The target is a carbohydrate-binding protein with a CBMX2 domain, from Dielma fastidiosa; the sequence here may be just one domain of it. The binding site takes in the strands at both ends of the chain, a short helix and the C-terminal tail.

Target sequence: MTFVVAEGNVSAIKNHTATVNPANYTIENGTISFTVEYLETLSVGEKNLTVITDKGNVPLKIIVVDTE

Starting design, a 125-residue nanobody: QVQLVESGGGSVQAGGSLRLSCAASGSISGFLSMGWFRQAPGKEREGVAALDTDDGSPYYANSVKGRFTVSLDNAKNTVYLQMNSLKPEDTALYYCAAVRLDVTSRRFVLVVDYWGQGTQVTVSA

Modelled complex:
């Protein structure tokens, strides 16, 4: 999955107070891609992540839906 | 500069069917997908279905799988949600949305770029 953030360099992604392990995502040209493995760990519903950038923090809301 | 207009909501008895339409106007990037969401009174808005507009693959929440079908008419720039075997618990305000979509074996994950205004669906017992 690919998410575009505002201009700036991403240094971290947080889930509430917890830092998301960088092994769970890649960043290219301000575009964040999460691994399948990470997405499978999330509970169903709205997830409010915070993207930490050198231009400020950017909220990232993702909605997780169970198909099974 | 994308506008999404839902239509087709209404009242129906349990067991009935409705078809929702979502007409898109303006320019939609070819990499955005379409999703359907719903919000019942007193509940959080939840994802219902999504359509990968690139390869045409549909995805459904477990609660609607087998009853709802999502489809796209490219010529009309319109996405449909066919809702069959409706239940009272399907009562909600239904939204279409232009989304970024990602899929795993058990999940689909959405980020909404544009929301529609919503259309009410009411299913009476």
């Amino acid at each position: 999955m690919t998410f575009v953030v505002a201009e700036g360099n991403v240094s971290a992604i947080k889930n509430h107070t917890a830092t998301v392990n960088p092994a769970n995502y890649t960043i290219e040209n301000g575009t964040i891609s999460f691994t399948v493995e990470y997405l499978e760990t999330l509970s169903v519903g709205e997830k409010n992540l915070t993207v930490i950038t050198d231009k400020g923090n950017v909220p990232l809301k993702i909605i997780v839906v169970d198909t099974e | 500069q994308v506008q999404l207009v839902e239509s087709g909501g209404g009242s129906v008895q349990a067991g009935g069917s409705l078809r929702l339409s979502c007409a898109a106007s303006g320019s939609i990037s070819g990499f955005l997908s379409m999703g359907w969401f719903r919000q019942a009174p007193g509940k959080e808005r939840e994802g219902v279905a999504a359509l990968d507009t690139d390869d045409g693959s549909p995805y459904y929440a477990n609660s609607v799988k087998g009853r709802f079908t999502v489809s796209l008419d490219n010529a009309k720039n319109t996405v449909y949600l066919q809702m069959n075997s409706l239940k009272p618990e399907d009562t909600a305000l239904y939204y279409c949305a232009a989304v970024r979509l990602d899929v795993t074996s058990r999940r689909f994950v959405l980020v909404v770029d544009y929301w529609g205004q919503g259309t009410q669906v009411t299913v009476s017992a």

Residues are numbered sequentially along each chain, not by an antibody scheme. All structures and outcomes here are computed, so every verdict on binding is a prediction and not a measurement.

The nanobody starts with its CDR3 loop lying along the target's I63 to T67 and reaching over to the helix at V36 to E40. Each variant makes one or more replacements in the incumbent, the best design so far, and is compared with it.

## Variant 1: F108R

Q: What does F108R do in the binder's CDR3?

A: It is expected to hurt badly. Binder F108 pairs its backbone with target V65 and rests its ring on V65 and T67. With arginine, no reliable complex is predicted. A flexible, charged side chain is probably a poor cover for this small, uncharged patch.

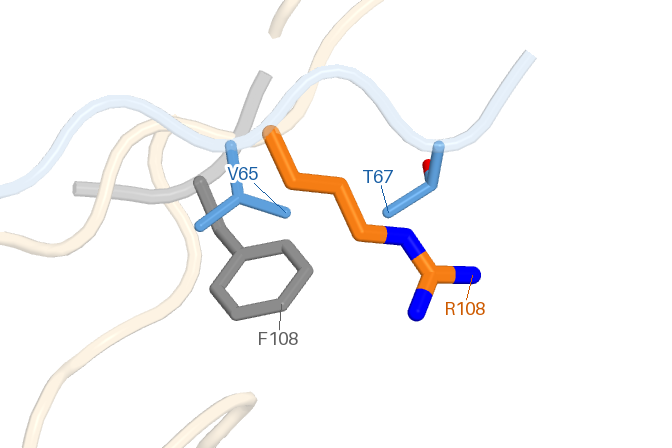
F108R beside target V65 and T67, with the old side chain gray, the new one orange and target residues blue. These views use one predicted model apiece and draw its polar contacts as dashes; the text goes by what most predictions agree on, which may be fewer bonds.

## Variant 2: F108H

Q: How does F108H fare?

A: This too is expected to hurt greatly, and the model finds no convincing binding mode. Histidine keeps a flat ring but is smaller and more polar, which suggests that target V65 and T67 need more than ring shape.

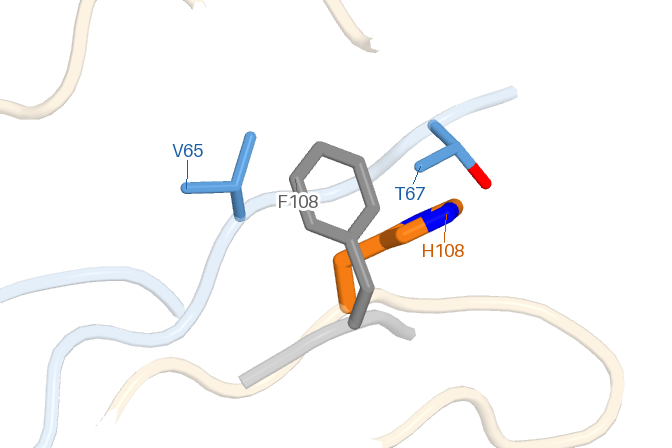
F108H with target V65 and T67.

## Variant 3: T104N, S105T, L110N, V111Y

Q: What comes of combining T104N, S105T, L110N and V111Y?

A: The set is expected to hurt severely. In the incumbent, binder T104 and S105 hydrogen-bond to target E40, L110 pairs with target I63, and V111 lies against target F3 and I62. The variant cannot be placed with confidence, and no one replacement can be blamed.

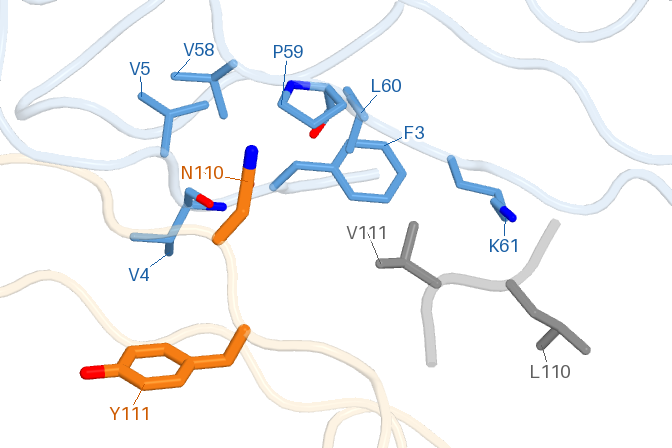
V111Y and L110N laid onto the incumbent's pose, near target F3 to V5 and V58 to K61.

## Variant 4: T104L

Q: What about T104L alone?

A: Leucine is expected to help. It gives up threonine's hydrogen bond to target E40 but still packs against V36, L39 and E40. A larger nonpolar side chain may suit this partly greasy helix face better. The gain comes despite some lost packing elsewhere, including binder D102 on target L39. T104L joins the incumbent.

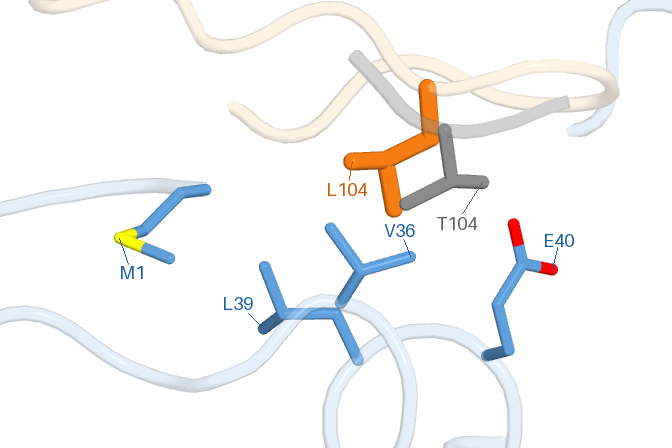
T104L with target M1, V36, L39 and E40.

## Variant 5: L110T

Q: Does L110T change the prediction?

A: Yes, it is expected to help. Binder L110 holds target I63 through a backbone hydrogen bond. Threonine keeps that bond and adds another, from its hydroxyl to the I63 backbone, while binder R107 gains a backbone bond to target T67. Threonine also favors extended strands, so it plausibly steadies the pairing. L110T is carried forward.

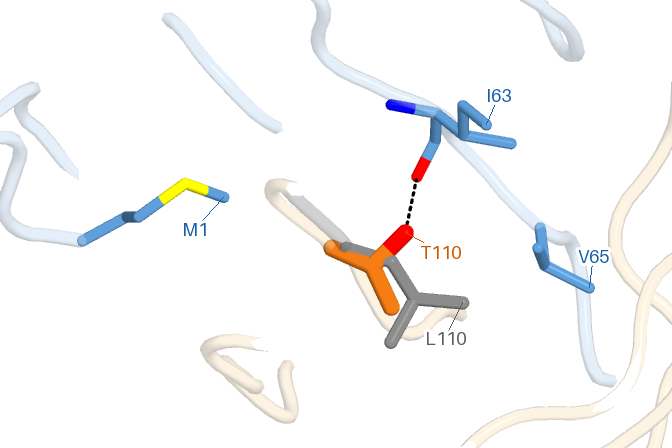
L110T with target M1, I63 and V65.

## Variant 6: R106G

Q: What happens with R106G?

A: The replacement is expected to hurt. Glycine preserves the backbone bonds to target T67 but loses arginine's packing on E68, and neighboring binder R107 loses its salt bridge to target D66. Weaker contact with this acidic tail may explain the drop. R106 stays.

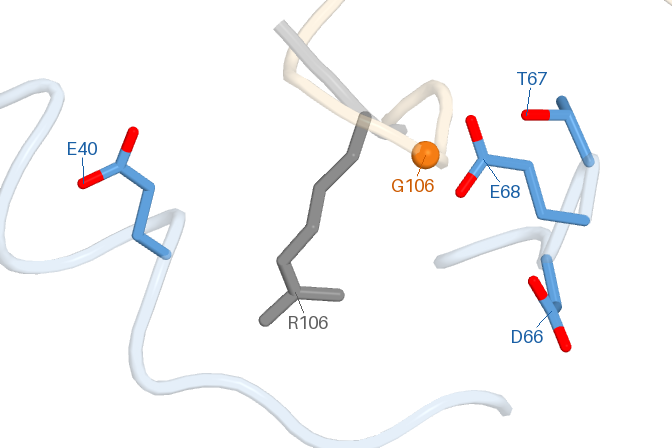
R106G with target E40, D66, T67 and E68.

## Variant 7: R100I, R107Y, F108Y, V111P

Q: How do R100I, R107Y, F108Y and V111P do together?

A: They are expected to hurt a great deal, leaving no trustworthy predicted complex. Binder R100 only grazes the target, but R107 bonds to the backbone of target L39, E40 and L42 and pairs with D66, a job tyrosine is ill-equipped for. The binder's F108 ring also gains a hydroxyl, and proline enters the strand in place of V111, now on target M1 and L60. Any of these could contribute.

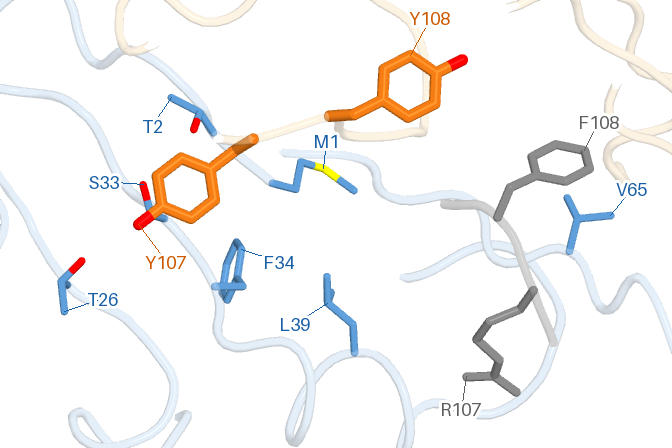
R107Y and F108Y laid onto the incumbent's pose, near target M1, T2, T26, S33, F34, L39 and V65.

## Variant 8: D102L, R106G, V111L, D113H

Q: What is the effect of D102L, R106G, V111L and D113H?

A: As a group, they are expected to help. Binder L102 trades aspartate's hold on target M1 for packing on V36 and L39, which binder L104 lets go. Binder L111 keeps target M1 and L60 and also reaches F3 and F34. Where D113 had no steady contact, H113 bonds to the backbone of target T2 and leans on F3. Binder V112 now pairs with target K61, and W115 packs against it.

Better nonpolar coverage and longer strand pairing are plausible reasons, but credit cannot be divided. G106 keeps its bonds to target T67 and loses E68; having hurt alone, it may simply be riding along. All four replacements enter the incumbent.

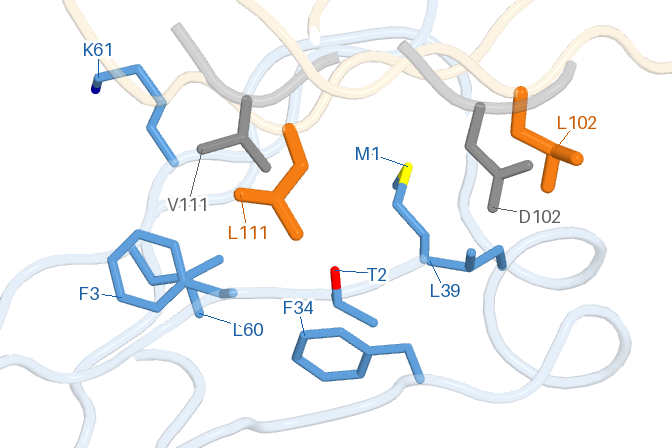
V111L and D102L with target M1, T2, F3, F34, L39, L60 and K61.

## Variant 9: V112E

Q: Where does V112E leave the design?

A: Behind the incumbent: it is expected to hurt. Binder V112 pairs its backbone with target K61. Glutamate loses that bond and, instead of forming a salt bridge with the lysine, contacts target F3 and the V4 backbone. Valine's preference for strands probably serves this end of the pairing better.

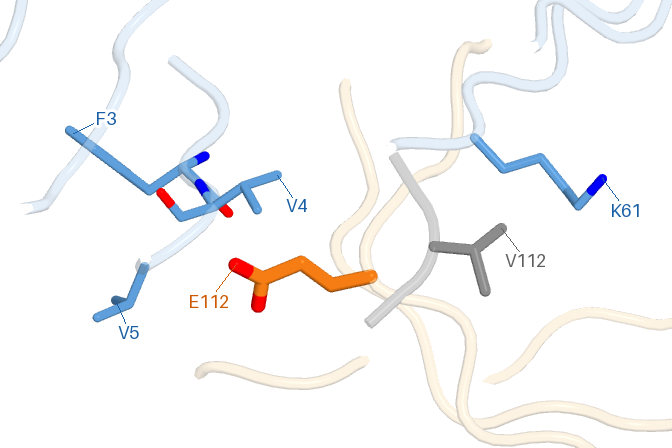
V112E with target F3, V4, V5 and K61.

## Variant 10: F108W

Q: And F108W?

A: Tryptophan is expected to hurt sharply. Yet it keeps both the backbone bond to target V65 and the packing on V65 and T67, so the contacts do not explain the loss. Alongside the arginine and histidine results, it suggests a position that is particular about size and polarity.

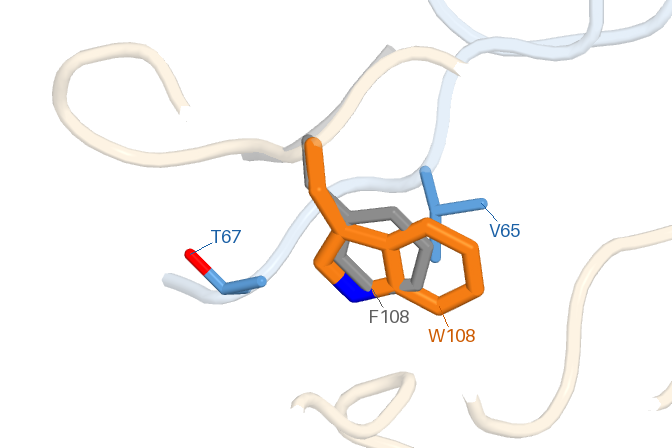
F108W with target V65 and T67.

## Variant 11: V109F

Q: What does V109F bring?

A: It is expected to hurt considerably. Binder V109 sits against target M1 and V64, whereas phenylalanine keeps V64 and swaps M1 for L39. Binder L102 loses its own contact with L39, and R107 loses its backbone bond to target T67. The ring may be crowding its neighbors, a cost that new contacts at binder L104 and G106 do not offset.

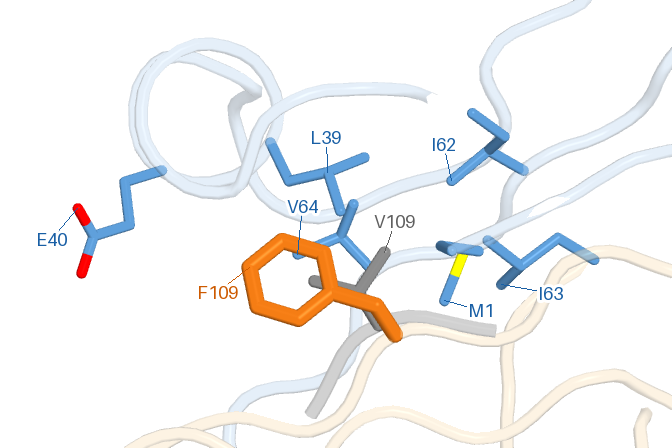
V109F with target M1, L39, E40 and I62 to V64.

## Variant 12: L111F

Q: How does L111F compare?

A: Phenylalanine here is expected to hurt. It keeps leucine's contacts with target M1, F3, F34 and L60 and adds T2, L39 and I62. However, binder L102 comes off target L39, V109 comes off M1, and R107 loses its bond to the E40 backbone. The larger side chain seems to gain contacts at its neighbors' expense.

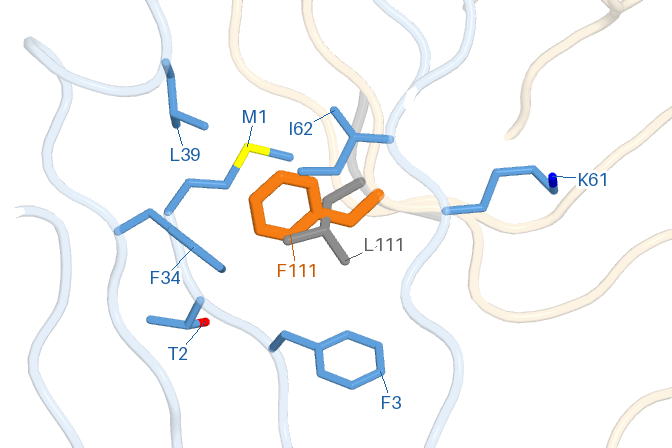
L111F with target M1, T2, F3, F34, L39, K61 and I62.

## Variant 13: L111P

Q: What follows from L111P?

A: Proline is expected to hurt heavily, and no dependable binding mode emerges. It lacks leucine's reach into the cluster of target M1, F3, F34 and L60. It also has no backbone NH and probably distorts the binder strand between T110 and V112, both of which pair with the target.

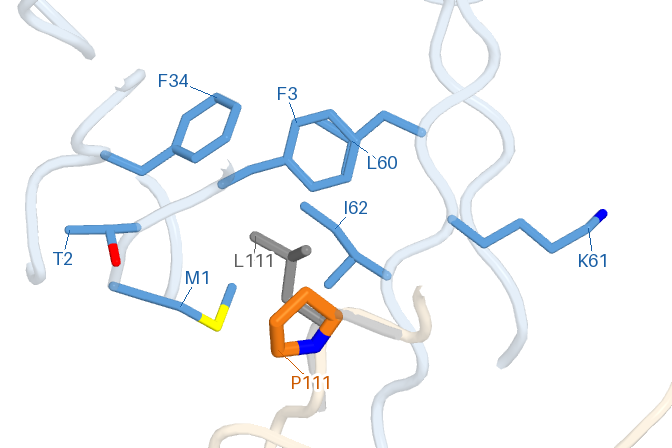
L111P with target M1 to F3, F34 and L60 to I62.

## Variant 14: L104M, G106S, F108T, V109T

Q: What do L104M, G106S, F108T and V109T add up to?

A: The combination is expected to hurt badly, with no credible complex predicted. The replacements alter binder residues that contact target E40, T67, V65 and V64, respectively. Losing the F108 ring is a likely factor given the earlier variants, as is putting a hydroxyl at nonpolar position 109, but neither is isolated here.

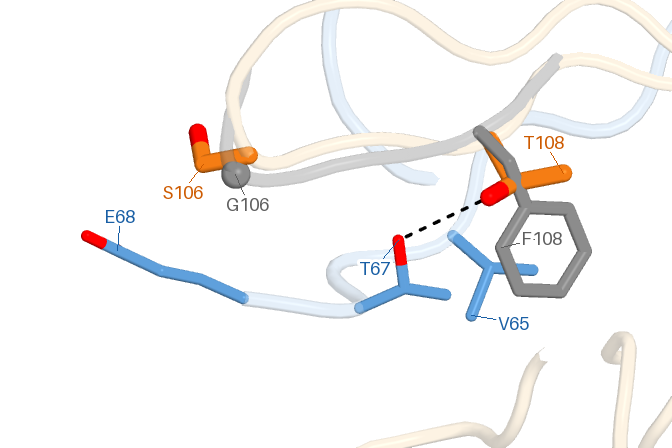
F108T and G106S with target V65, T67 and E68.

## Variant 15: F108G

Q: What is predicted for F108G?

A: Glycine is expected to hurt greatly, and the binder finds no well-defined position. It could in principle still pair with the backbone of target V65, but it leaves nothing to cover V65 and T67 and probably loosens the strand.

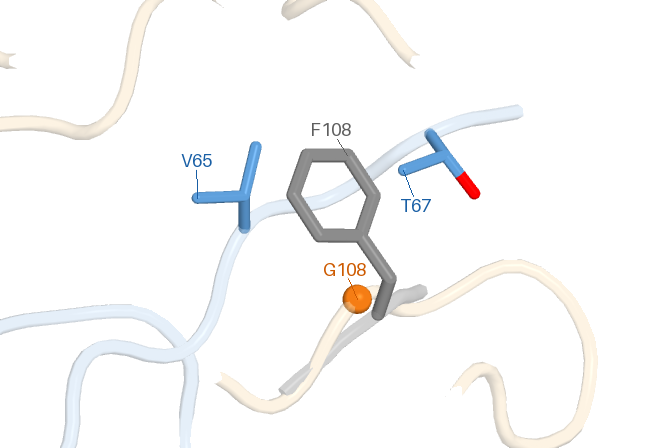
F108G with target V65 and T67.

## Variant 16: V109A

Q: Which way does V109A go?

A: Alanine is expected to hurt. Where valine packs on target M1 and V64, it only brushes M1, I63 and V64, and binder L111 loses target F34. With alanine apparently too small and phenylalanine too large, valine looks well matched to the space.

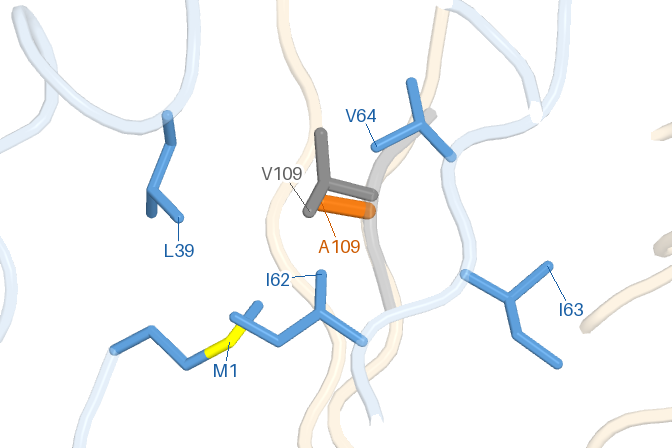
V109A with target M1, L39 and I62 to V64.

## The best design

Variant 8 is the best overall, carrying D102L, T104L, R106G, L110T, V111L and D113H. It is predicted to bind far better than the start, with a confidently modelled interface.

Final sequence: QVQLVESGGGSVQAGGSLRLSCAASGSISGFLSMGWFRQAPGKEREGVAALDTDDGSPYYANSVKGRFTVSLDNAKNTVYLQMNSLKPEDTALYYCAAVRLLVLSGRFVTLVHYWGQGTQVTVSA

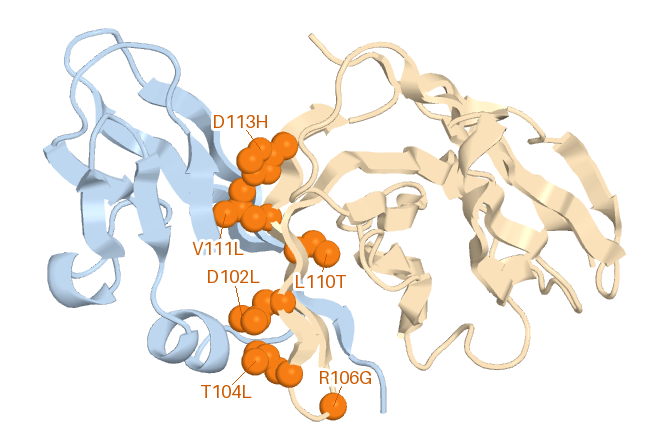
The final complex, with the target pale blue, the binder pale orange and side chains that differ from the start as orange spheres.

## What this target wants

The predictions favor a CDR3 that pairs with the target as an extra strand: binder positions 106, 108, 110 and 112 bond to the backbone of target T67, V65, I63 and K61. Along it, they favor phenylalanine at 108, threonine at 110 and valine at 112. Binder R107 ties the strand to the target backbone at E40 and L42, though it is never replaced alone. Framework residues F37, N62, K65 and W115 add support along the same target strand and tail.

The target's nonpolar surface around M1, F3, F34, V36, L39, L60 and V64 appears to suit medium-sized aliphatic side chains: valine at binder 109 and leucine at 111 and 102. Leucine also beats threonine at 104. The evidence for L102 and H113, and for L111 over valine, comes only from a combined variant.

The predictions argue against every tested substitute for binder F108, phenylalanine at 109 or 111, alanine at 109, proline at 111, glutamate at 112, and R106G on its own. Here they favor side chains that fit beside their neighbors over ones that merely touch more of the target.